Nanobody variants against a putative HAD superfamily hydrolase from Actinomycetes

Target hydrolase, possibly a single domain: MTGALIVFDIDGTLMDHRAAADEALDNFLRLVGTEPTPSLHNLWIRAEREHFTAWRKGKVSFTEQRRLRMADLLKTLGKTIGGEAKLDQLFELYLAEYERAWRAYPDAPPCLVELRSRGFELAALSNGNSRQQDLKLEHIGVREFFSYVLTSDSLGAAKPHREAFDRAAEALSSPSAELTYIGDDVEVDVLAARAAGWHAFHLDRFGTSHVQGRIKSLSELPALLDR

Starting nanobody: QVQLQESGGGLVQAGGSLRLSCAASGFDVEFSVMGWYRQAPGKEREFVAAILLLGVTLYADSVKGRFTISRDNAKNTVYLQMNSLKPEDTAVYYCAANAYGGKGRFAYWGQGTQVTVSS

Co-folded model of the target and the binder:
């Protein structure tokens, strides 16, 4: 008899972050009169990865990593960078498009429906802002499946820091050994959750993982939880 | 509340000039796509000019070289300088804004200002 509580990351696990980011960048580029290209999509994803990693390592603030991403884009476009306030305003325009483009991965709603029908209780645990993550789950049509939505701002600690998982377990009133985490990032989600004593599955949608306990889609998950 | 107020229309002889102004409130013109459209009697509203984020300008072929769109961010105002006016430029001119991003669709419109070019 296990605790019947399954905990999900949001971006990259339930919400198709790459599709939303690509669409948002396309819409933003139209506002500045630039045609979207695959190289610009790749630049944007690389900039996000680089600067978000710097934020996680404490090298820049959350606001600063957003400014750096926008600055990288504008530099590549040959546009004038007009200071921090202008970068913030331009990033807000991108962010509005990104939020409009939120969508669930096709395998997420059926998986959540099946887990609930089997009596599992569901929670979300993500880095970010509580209001934004709640709105994101509602926008993609899956909020109703979750009894708990936990975020780094509400917990006071961010993944991959152990304290984020310890505080999440406390908020869920569950021993770590009875919790299962589903995430797409090997280090931030999977290895960090295991180091905190949780079970974890790596959702490896792109087939790049070397870790034990990977799945390729959420459709595989319910069969693994019957045991 | 977003508002757009046009001014500067009037009667002018062919070959003359007018400068239209569009004062905006409720948003920053610097971070919006701003445009001018016009509608002559019995015709559909047509695109005239736009100024995009970071200053890229677009013009209808019929006005290229004669009209200039610009903005003054400190006054939160967009202008349309119309030179070498022709009788076929006679129309009601509307200021339009896509105030907070979107798919290129203008969401806000002014009430319009009449421009009449006599021969």
């Amino acid at each position: 008899m296990t605790g019947a509580l399954i905990v999900f990351d949001i971006d990259g696990t339930l919400m198709d972050h790459r599709a939303a980011a690509d669409e948002a960048l396309d819409n933003f580029l139209r506002l500045v009169g630039t045609e979207p290209t695959p190289s610009l999509h790749n630049l944007w994803i690389r900039a996000e990865r680089e600067h978000f990693t710097a934020w996680r390592k404490g090298k820049v603030s959350f606001t600063e990593q957003r400014r750096l991403r926008m600055a990288d884009l504008l530099k590549t476009l040959g546009k004038t960078i007009g200071g921090e306030a202008k970068l913030d305003q331009l990033f807000e325009l991108y962010l509005a498009e990104y939020e409009r483009a939120w969508r669930a991965y096709p395998d997420a709603p059926p998986c959540l429906v099946e887990l609930r029908s089997r009596g599992f209780e569901l929670a979300a645990l993500s880095n970010g802002n509580s209001r934004q993550q709640d709105l994101k789950l509602e926008h993609i049509g899956v909020r109703e499946f979750f009894s708990y939505v936990l975020t780094s701002d509400s917990l006071g600690a961010a993944k991959p820091h152990r304290e984020a998982f310890d505080r999440a377990a406390e908020a869920l009133s569950s021993p770590s050994a009875e919790l299962t985490y589903i995430g797409d990032d090997v280090e931030v989600d999977v290895l960090a959750a295991r180091a905190a004593g949780w079970h974890a599955f790596h959702l490896d949608r792109f087939g790049t993982s070397h870790v034990q306990g990977r799945i390729k889609s959420l459709s595989e998950l319910p069969a693994l939880l019957d045991r | 509340q977003v508002q757009l107020q046009e001014s500067g229309g009037g009667l002018v002889q062919a070959g003359g000039s007018l400068r239209l102004s569009c004062a905006a409130s409720g948003f920053d013109v610097e971070f919006s796509v701003m445009g001018w459209y016009r509608q002559a009697p019995g015709k559909e509203r047509e695109f005239v000019a736009a100024i995009l984020l970071l200053g890229v300008t677009l013009y209808a072929d019929s006005v290229k070289g004669r009209f200039t769109i610009s903005r003054d961010n400190a006054k939160n105002t967009v202008y349309l300088q119309m030179n070498s006016l022709k009788p076929e430029d006679t129309a009601v001119y509307y200021c339009a804004a896509n105030a907070y991003g979107g798919k290129g669709r203008f969401a806000y419109w002014g009430q319009g200002t009449q421009v009449t070019v006599s021969s």

The site was mostly helical, with hydrophobic target residues (Leu31, Val32, Leu74, Leu90, Leu93) alongside polar and charged ones such as Arg30, Lys79, Lys86, Gln89, Glu97 and Arg100. All structures were computed, so every effect on binding is a prediction and not a measurement. Each change was made in the binder, on the best design so far, called the template.

1. Leu54Pro replaced a CDR2 leucine that lay against target Val32 and Lys79. The predicted effect was negative, and the starting design remained the template. No reliable pose emerged. Proline reaches less far and constrains the backbone, either of which may have spoiled the fit.

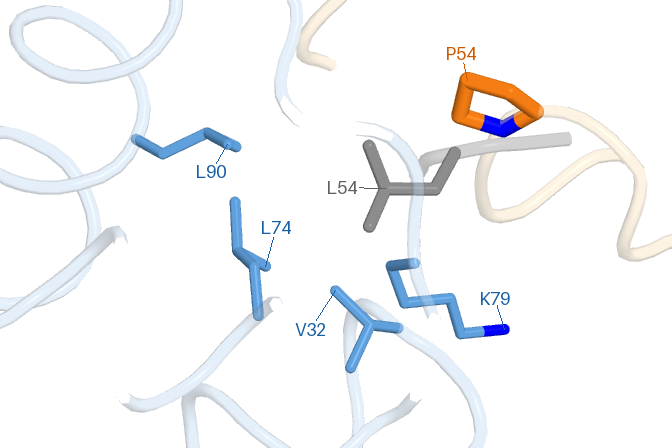
Leu54Pro laid onto the template's pose, with the old side chain in gray, the new one in orange, and target Val32, Leu74, Lys79 and Leu90 in blue. Only one of the repeated predictions is pictured each time, with dashes for its possible hydrogen bonds; the text counts only contacts that most of the models share.

2. Phe31Thr removed a CDR1 ring that rested on target Lys86, Gln89 and Leu90. The variant was predicted to bind worse and was dropped. Its placement was uncertain, but a small, polar threonine probably covered less of this helical surface.

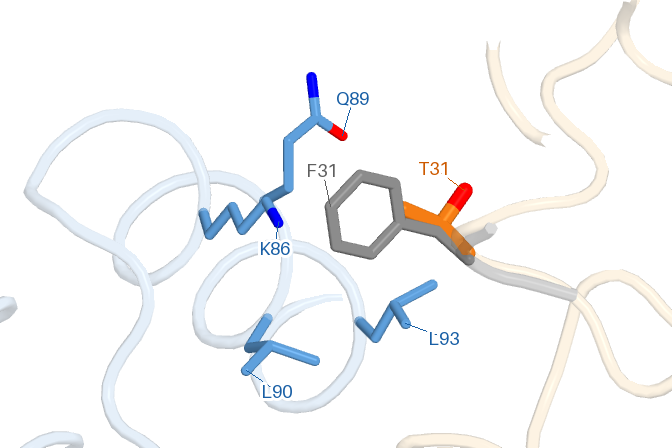
Phe31Thr overlaid on the template's pose, beside target Lys86, Gln89, Leu90 and Leu93.

3. Glu30Tyr + Phe31His altered both the binder's salt bridge to target Lys86 and the neighboring ring on Lys86, Gln89 and Leu90. The calculation disfavored the pair, leaving the template unchanged. There was no dependable pose to inspect. Losing the charge or making the ring more polar could each have contributed.

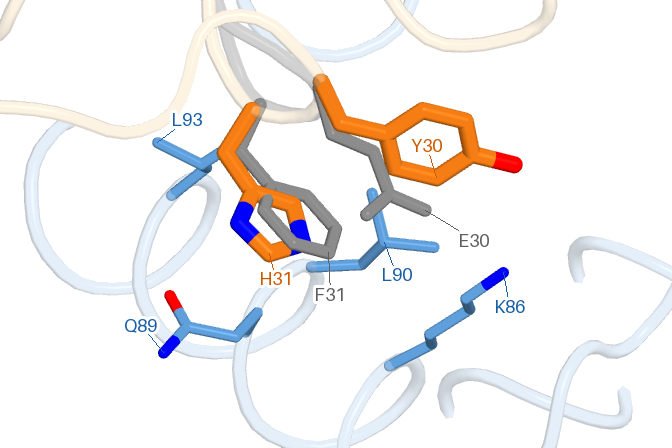
Glu30Tyr + Phe31His on the template's pose, with target Lys86, Gln89, Leu90 and Leu93.

4. Val33Ile + Leu53Gly changed two residues touching target Leu31. Binder Leu53 also made a backbone-to-backbone hydrogen bond with it and contacted target Val32 and Leu93. The combination was expected to reduce affinity and was not kept. The binder could not be placed with confidence. Glycine may have left a gap and loosened CDR2, though neither change was tested alone.

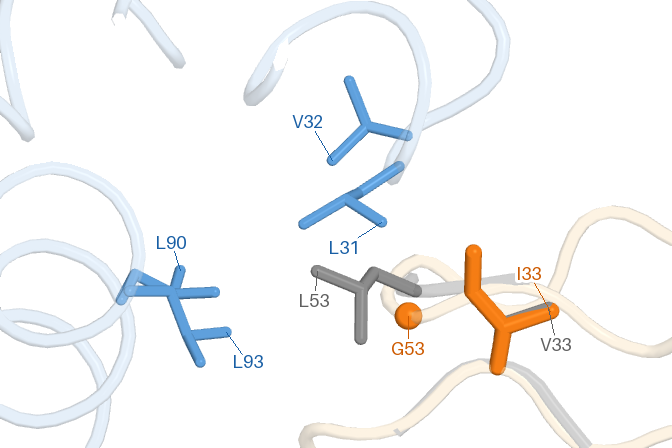
Val33Ile + Leu53Gly on the template's pose, near target Leu31, Val32, Leu90 and Leu93.

5. Phe31His + Lys103His replaced the ring on target Lys86, Gln89 and Leu90, along with the CDR3 lysine paired with target Glu23. The predicted effect was negative, so the template stood. The pose was unresolved. Histidine at binder position 31 was shared with variant 3, making it a plausible but unproven cause.

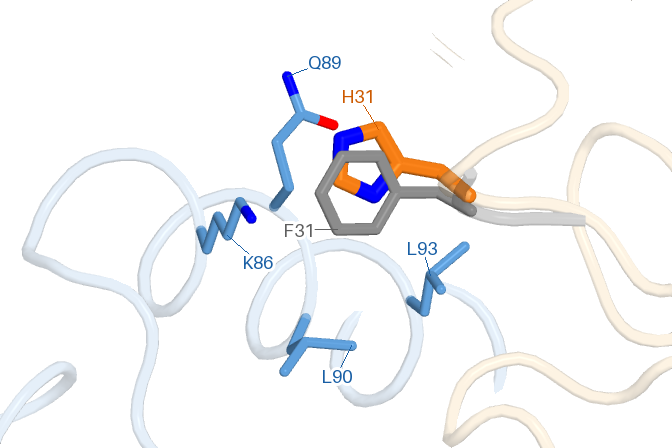
Phe31His laid onto the template's pose, facing target Lys86, Gln89, Leu90 and Leu93.

6. Gly102Ser added a small side chain where CDR3 grazed target Glu97 and Arg100. Predicted binding was essentially unchanged, and glycine stayed. The serine found no lasting partner, which suggested that its hydroxyl added little.

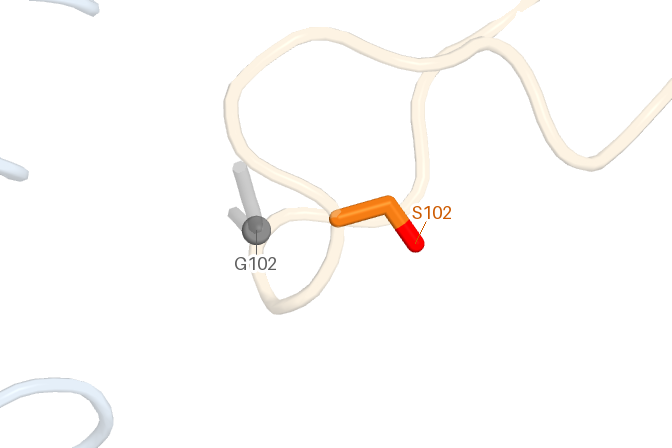
Gly102Ser, with the template laid onto the new pose and no target residue near enough to draw.

7. Phe31Asn put an amide in place of the ring contacting target Lys86, Gln89 and Leu90. This change was disfavored by the calculation and set aside. No trustworthy pose resulted. Like threonine, asparagine probably offered too little nonpolar surface.

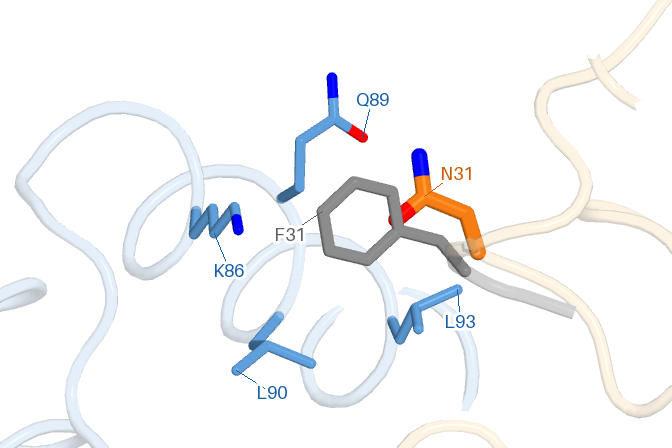
Phe31Asn superimposed on the template's pose, with target Lys86, Gln89, Leu90 and Leu93.

8. Phe31Leu + Leu52Ser changed the same ring and a CDR2 leucine that only brushed target Arg30 through Gly33. The pair was predicted to bind worse and was discarded. Its contacts could not be assigned reliably. Both changes removed hydrophobic bulk, and either may have mattered.

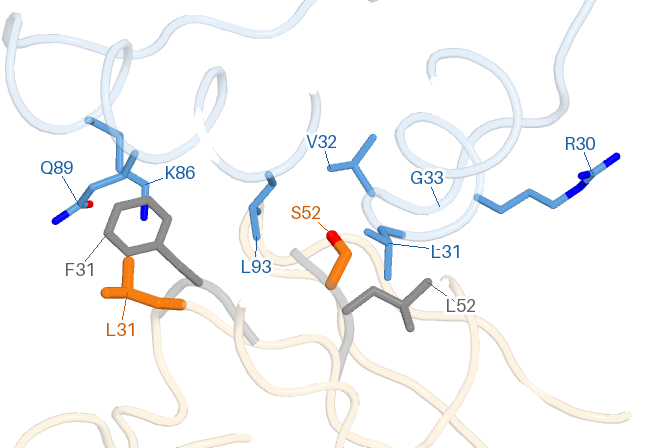
Phe31Leu + Leu52Ser, with target Arg30 through Gly33, Lys86, Gln89 and Leu93.

9. Leu53Met exchanged the residue that hydrogen-bonded to the backbone of target Leu31 and sat against Leu31, Val32 and Leu93. The modelled interface deteriorated, and the template was retained. No clear binding mode remained. Methionine is also hydrophobic, so its length and flexibility were the likelier problems.

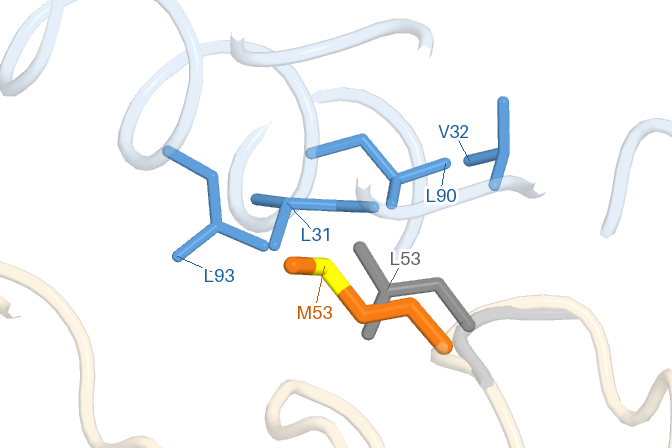
Leu53Met on the template's pose, among target Leu31, Val32, Leu90 and Leu93.

10. Leu53Ile moved the branch point of that same side chain on target Leu31, Val32 and Leu93. The change was expected to enhance affinity, and this variant became the template. Isoleucine kept those contacts and the backbone hydrogen bond. Binder Leu52 now settled against target Val32 and binder Leu54 reached target Leu90, while the salt bridge from binder Lys103 to target Glu23 disappeared. Branching next to the backbone may have steadied CDR2 and seated its neighbors more closely.

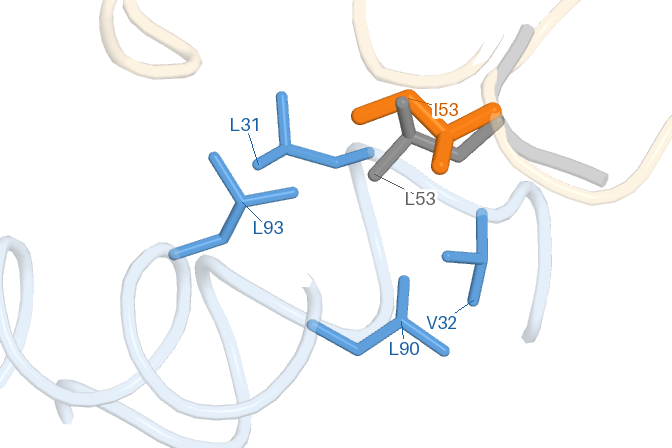
Leu53Ile beside target Leu31, Val32, Leu90 and Leu93.

11. Leu52Phe enlarged the CDR2 residue now resting on target Val32. The calculation favored it, and it joined Ile53 in the template. The ring spread across target Leu31, Val32 and Gly33, while contact with target Leu93 passed from binder Ile53 to binder Phe31. A flat ring probably suited this stretch because glycine leaves the backbone accessible.

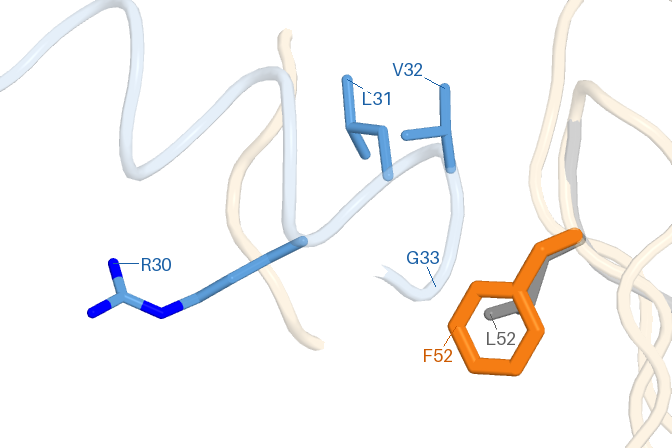
Leu52Phe with target Arg30, Leu31, Val32 and Gly33.

12. Leu54Ile reshaped the side chain touching target Val32, Lys79 and Leu90. The variant was predicted to bind far worse, so leucine stayed. Isoleucine still met target Val32 and Lys79 but traded Leu90 for Ile81. Together with the proline result, this suggested a need for leucine's shape, although the modest contact difference did not explain so large a loss.

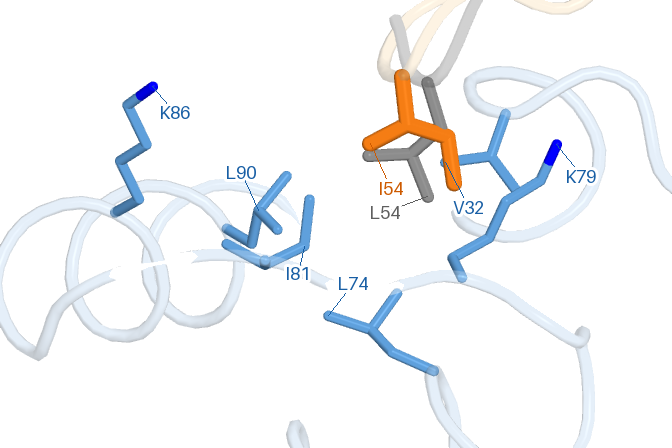
Leu54Ile among target Val32, Leu74, Lys79, Ile81, Lys86 and Leu90.

13. Phe52Leu + Tyr100Lys removed the ring covering target Leu31, Val32 and Gly33 and changed a CDR3 tyrosine. That tyrosine began with a backbone hydrogen bond to target Arg100 but by now had no stable contact. The predicted effect was strongly negative, and neither change was kept. The binder shifted, its Leu52 reached only target Val32, its Phe31 lost target Leu93, and its Lys100 found no steady partner. Undoing variant 11 probably accounted for part of the loss, with the lysine's share unknown.

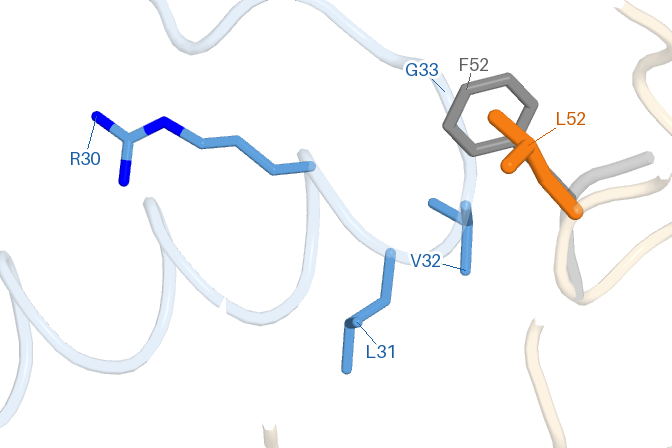
Phe52Leu next to target Arg30, Leu31, Val32 and Gly33.

14. Phe31Leu + Gly101Trp replaced the ring spanning target Lys86, Gln89, Leu90 and Leu93, plus a CDR3 glycine in faint contact with target Glu97 and Arg100. The predicted effect was about neutral, and the template stood. In a shifted pose, the new leucine touched only target Gln89 and the tryptophan made no persistent contact. Binder Tyr100, however, met target Leu31 and hydrogen-bonded to Glu97, and binder Lys103 formed a salt bridge with target Glu99. These CDR3 gains may have offset the reduced CDR1 packing.

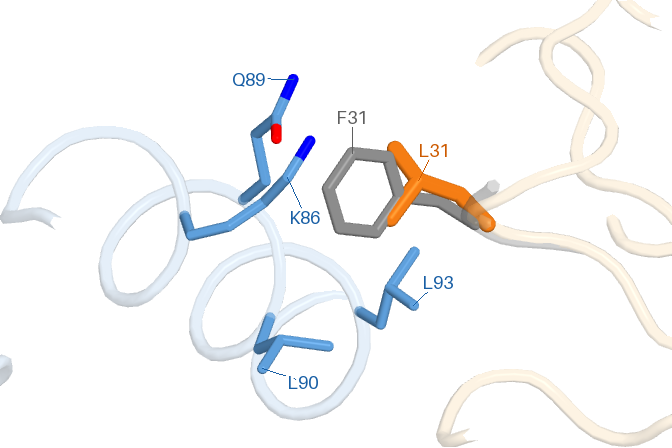
Phe31Leu facing target Lys86, Gln89, Leu90 and Leu93.

15. Phe52Glu + Ile53Leu changed the ring over target Leu31, Val32 and Gly33, and its neighbor, which touched target Leu31 and Val32 and supplied the backbone hydrogen bond. The modelled interface deteriorated sharply, and the pair was rejected. No credible pose was obtained. A carboxylate on this nonpolar patch would be costly to strip of water, probably compounding the reversal of variant 10.

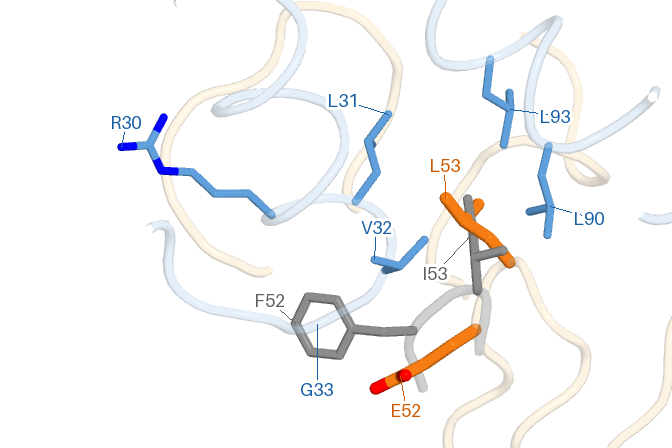
Phe52Glu + Ile53Leu, with target Arg30 through Gly33, Leu90 and Leu93.

16. Tyr100Phe took the hydroxyl from a CDR3 residue lacking a stable target contact. Expected affinity stayed about the same, and tyrosine was retained. The phenylalanine leaned on target Leu93, but this contact apparently brought no net benefit.

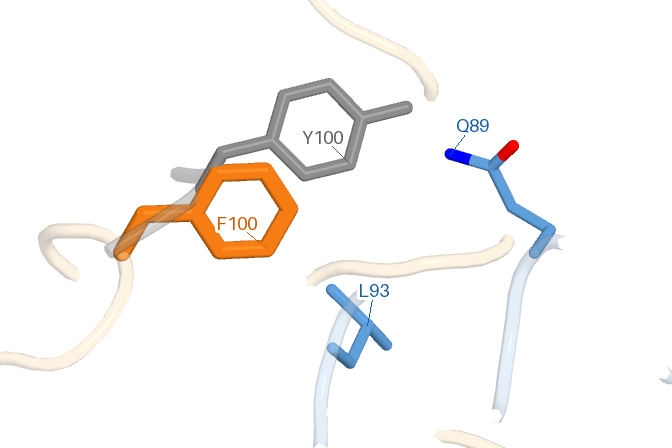
Tyr100Phe near target Gln89 and Leu93.

17. Leu58Lys + Gly104Phe altered residues in CDR2 and CDR3, neither of which touched the target consistently. The modelled interface improved, and both changes entered the template. Binder Lys58 still had no steady partner, and binder Phe104 only skimmed target Arg30 and Leu31. Elsewhere, binder Tyr100 came to rest on target Leu31, and the backbone of binder Gly101 hydrogen-bonded to target Glu97. The benefit may have come indirectly from repositioning CDR3, and neither change could be credited alone.

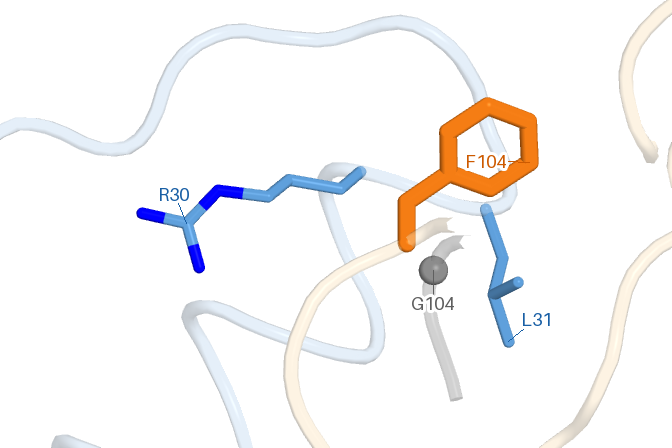
Gly104Phe beside target Arg30 and Leu31.

The best design was variant 17, which carried Leu52Phe + Leu53Ile + Leu58Lys + Gly104Phe. It was predicted to bind far better than the start, with a confidently modelled interface.

Final nanobody: QVQLQESGGGLVQAGGSLRLSCAASGFDVEFSVMGWYRQAPGKEREFVAAIFILGVTKYADSVKGRFTISRDNAKNTVYLQMNSLKPEDTAVYYCAANAYGGKFRFAYWGQGTQVTVSS

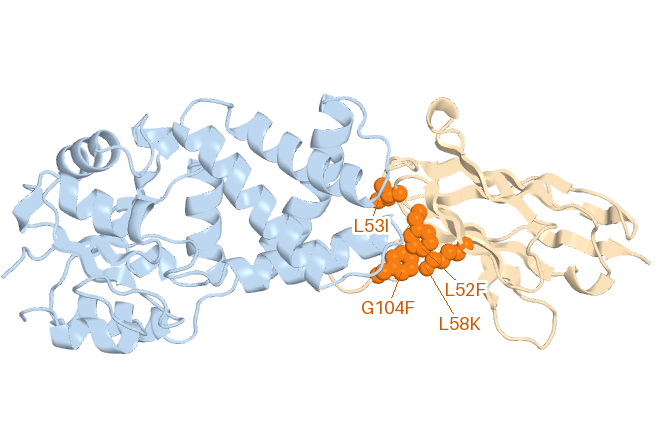
The final complex, with the target in pale blue, the binder in pale orange, and side chains that differ from the start as orange spheres.

Against this target, the predictions favored closely fitted hydrophobic side chains in CDR2. Binder Phe52 supplied a ring over target Leu31, Val32 and Gly33. Binder Ile53 combined packing with a backbone hydrogen bond to target Leu31, and binder Leu54 lay against target Val32 and Lys79. Shape counted, since isoleucine was preferred to leucine at position 53 and strongly disfavored at 54.

In CDR1, binder Val33 touched target Leu31, and the calculations supported keeping binder Phe31 along the target helix from Lys86 to Leu93. Leucine there was tolerated only alongside Gly101Trp, in a shifted pose. In the final CDR3, Tyr100 lay on target Leu31 and Leu93, while the backbones of binder Gly101 and Gly102 hydrogen-bonded to target Glu97. The starting salt bridges were absent from this interface.

The predictions argued against polar residues at binder position 31, methionine at 53, and proline or isoleucine at 54. Serine or glutamate at 52 and glycine at 53 also looked unfavorable, though they were tried only in combination with other changes.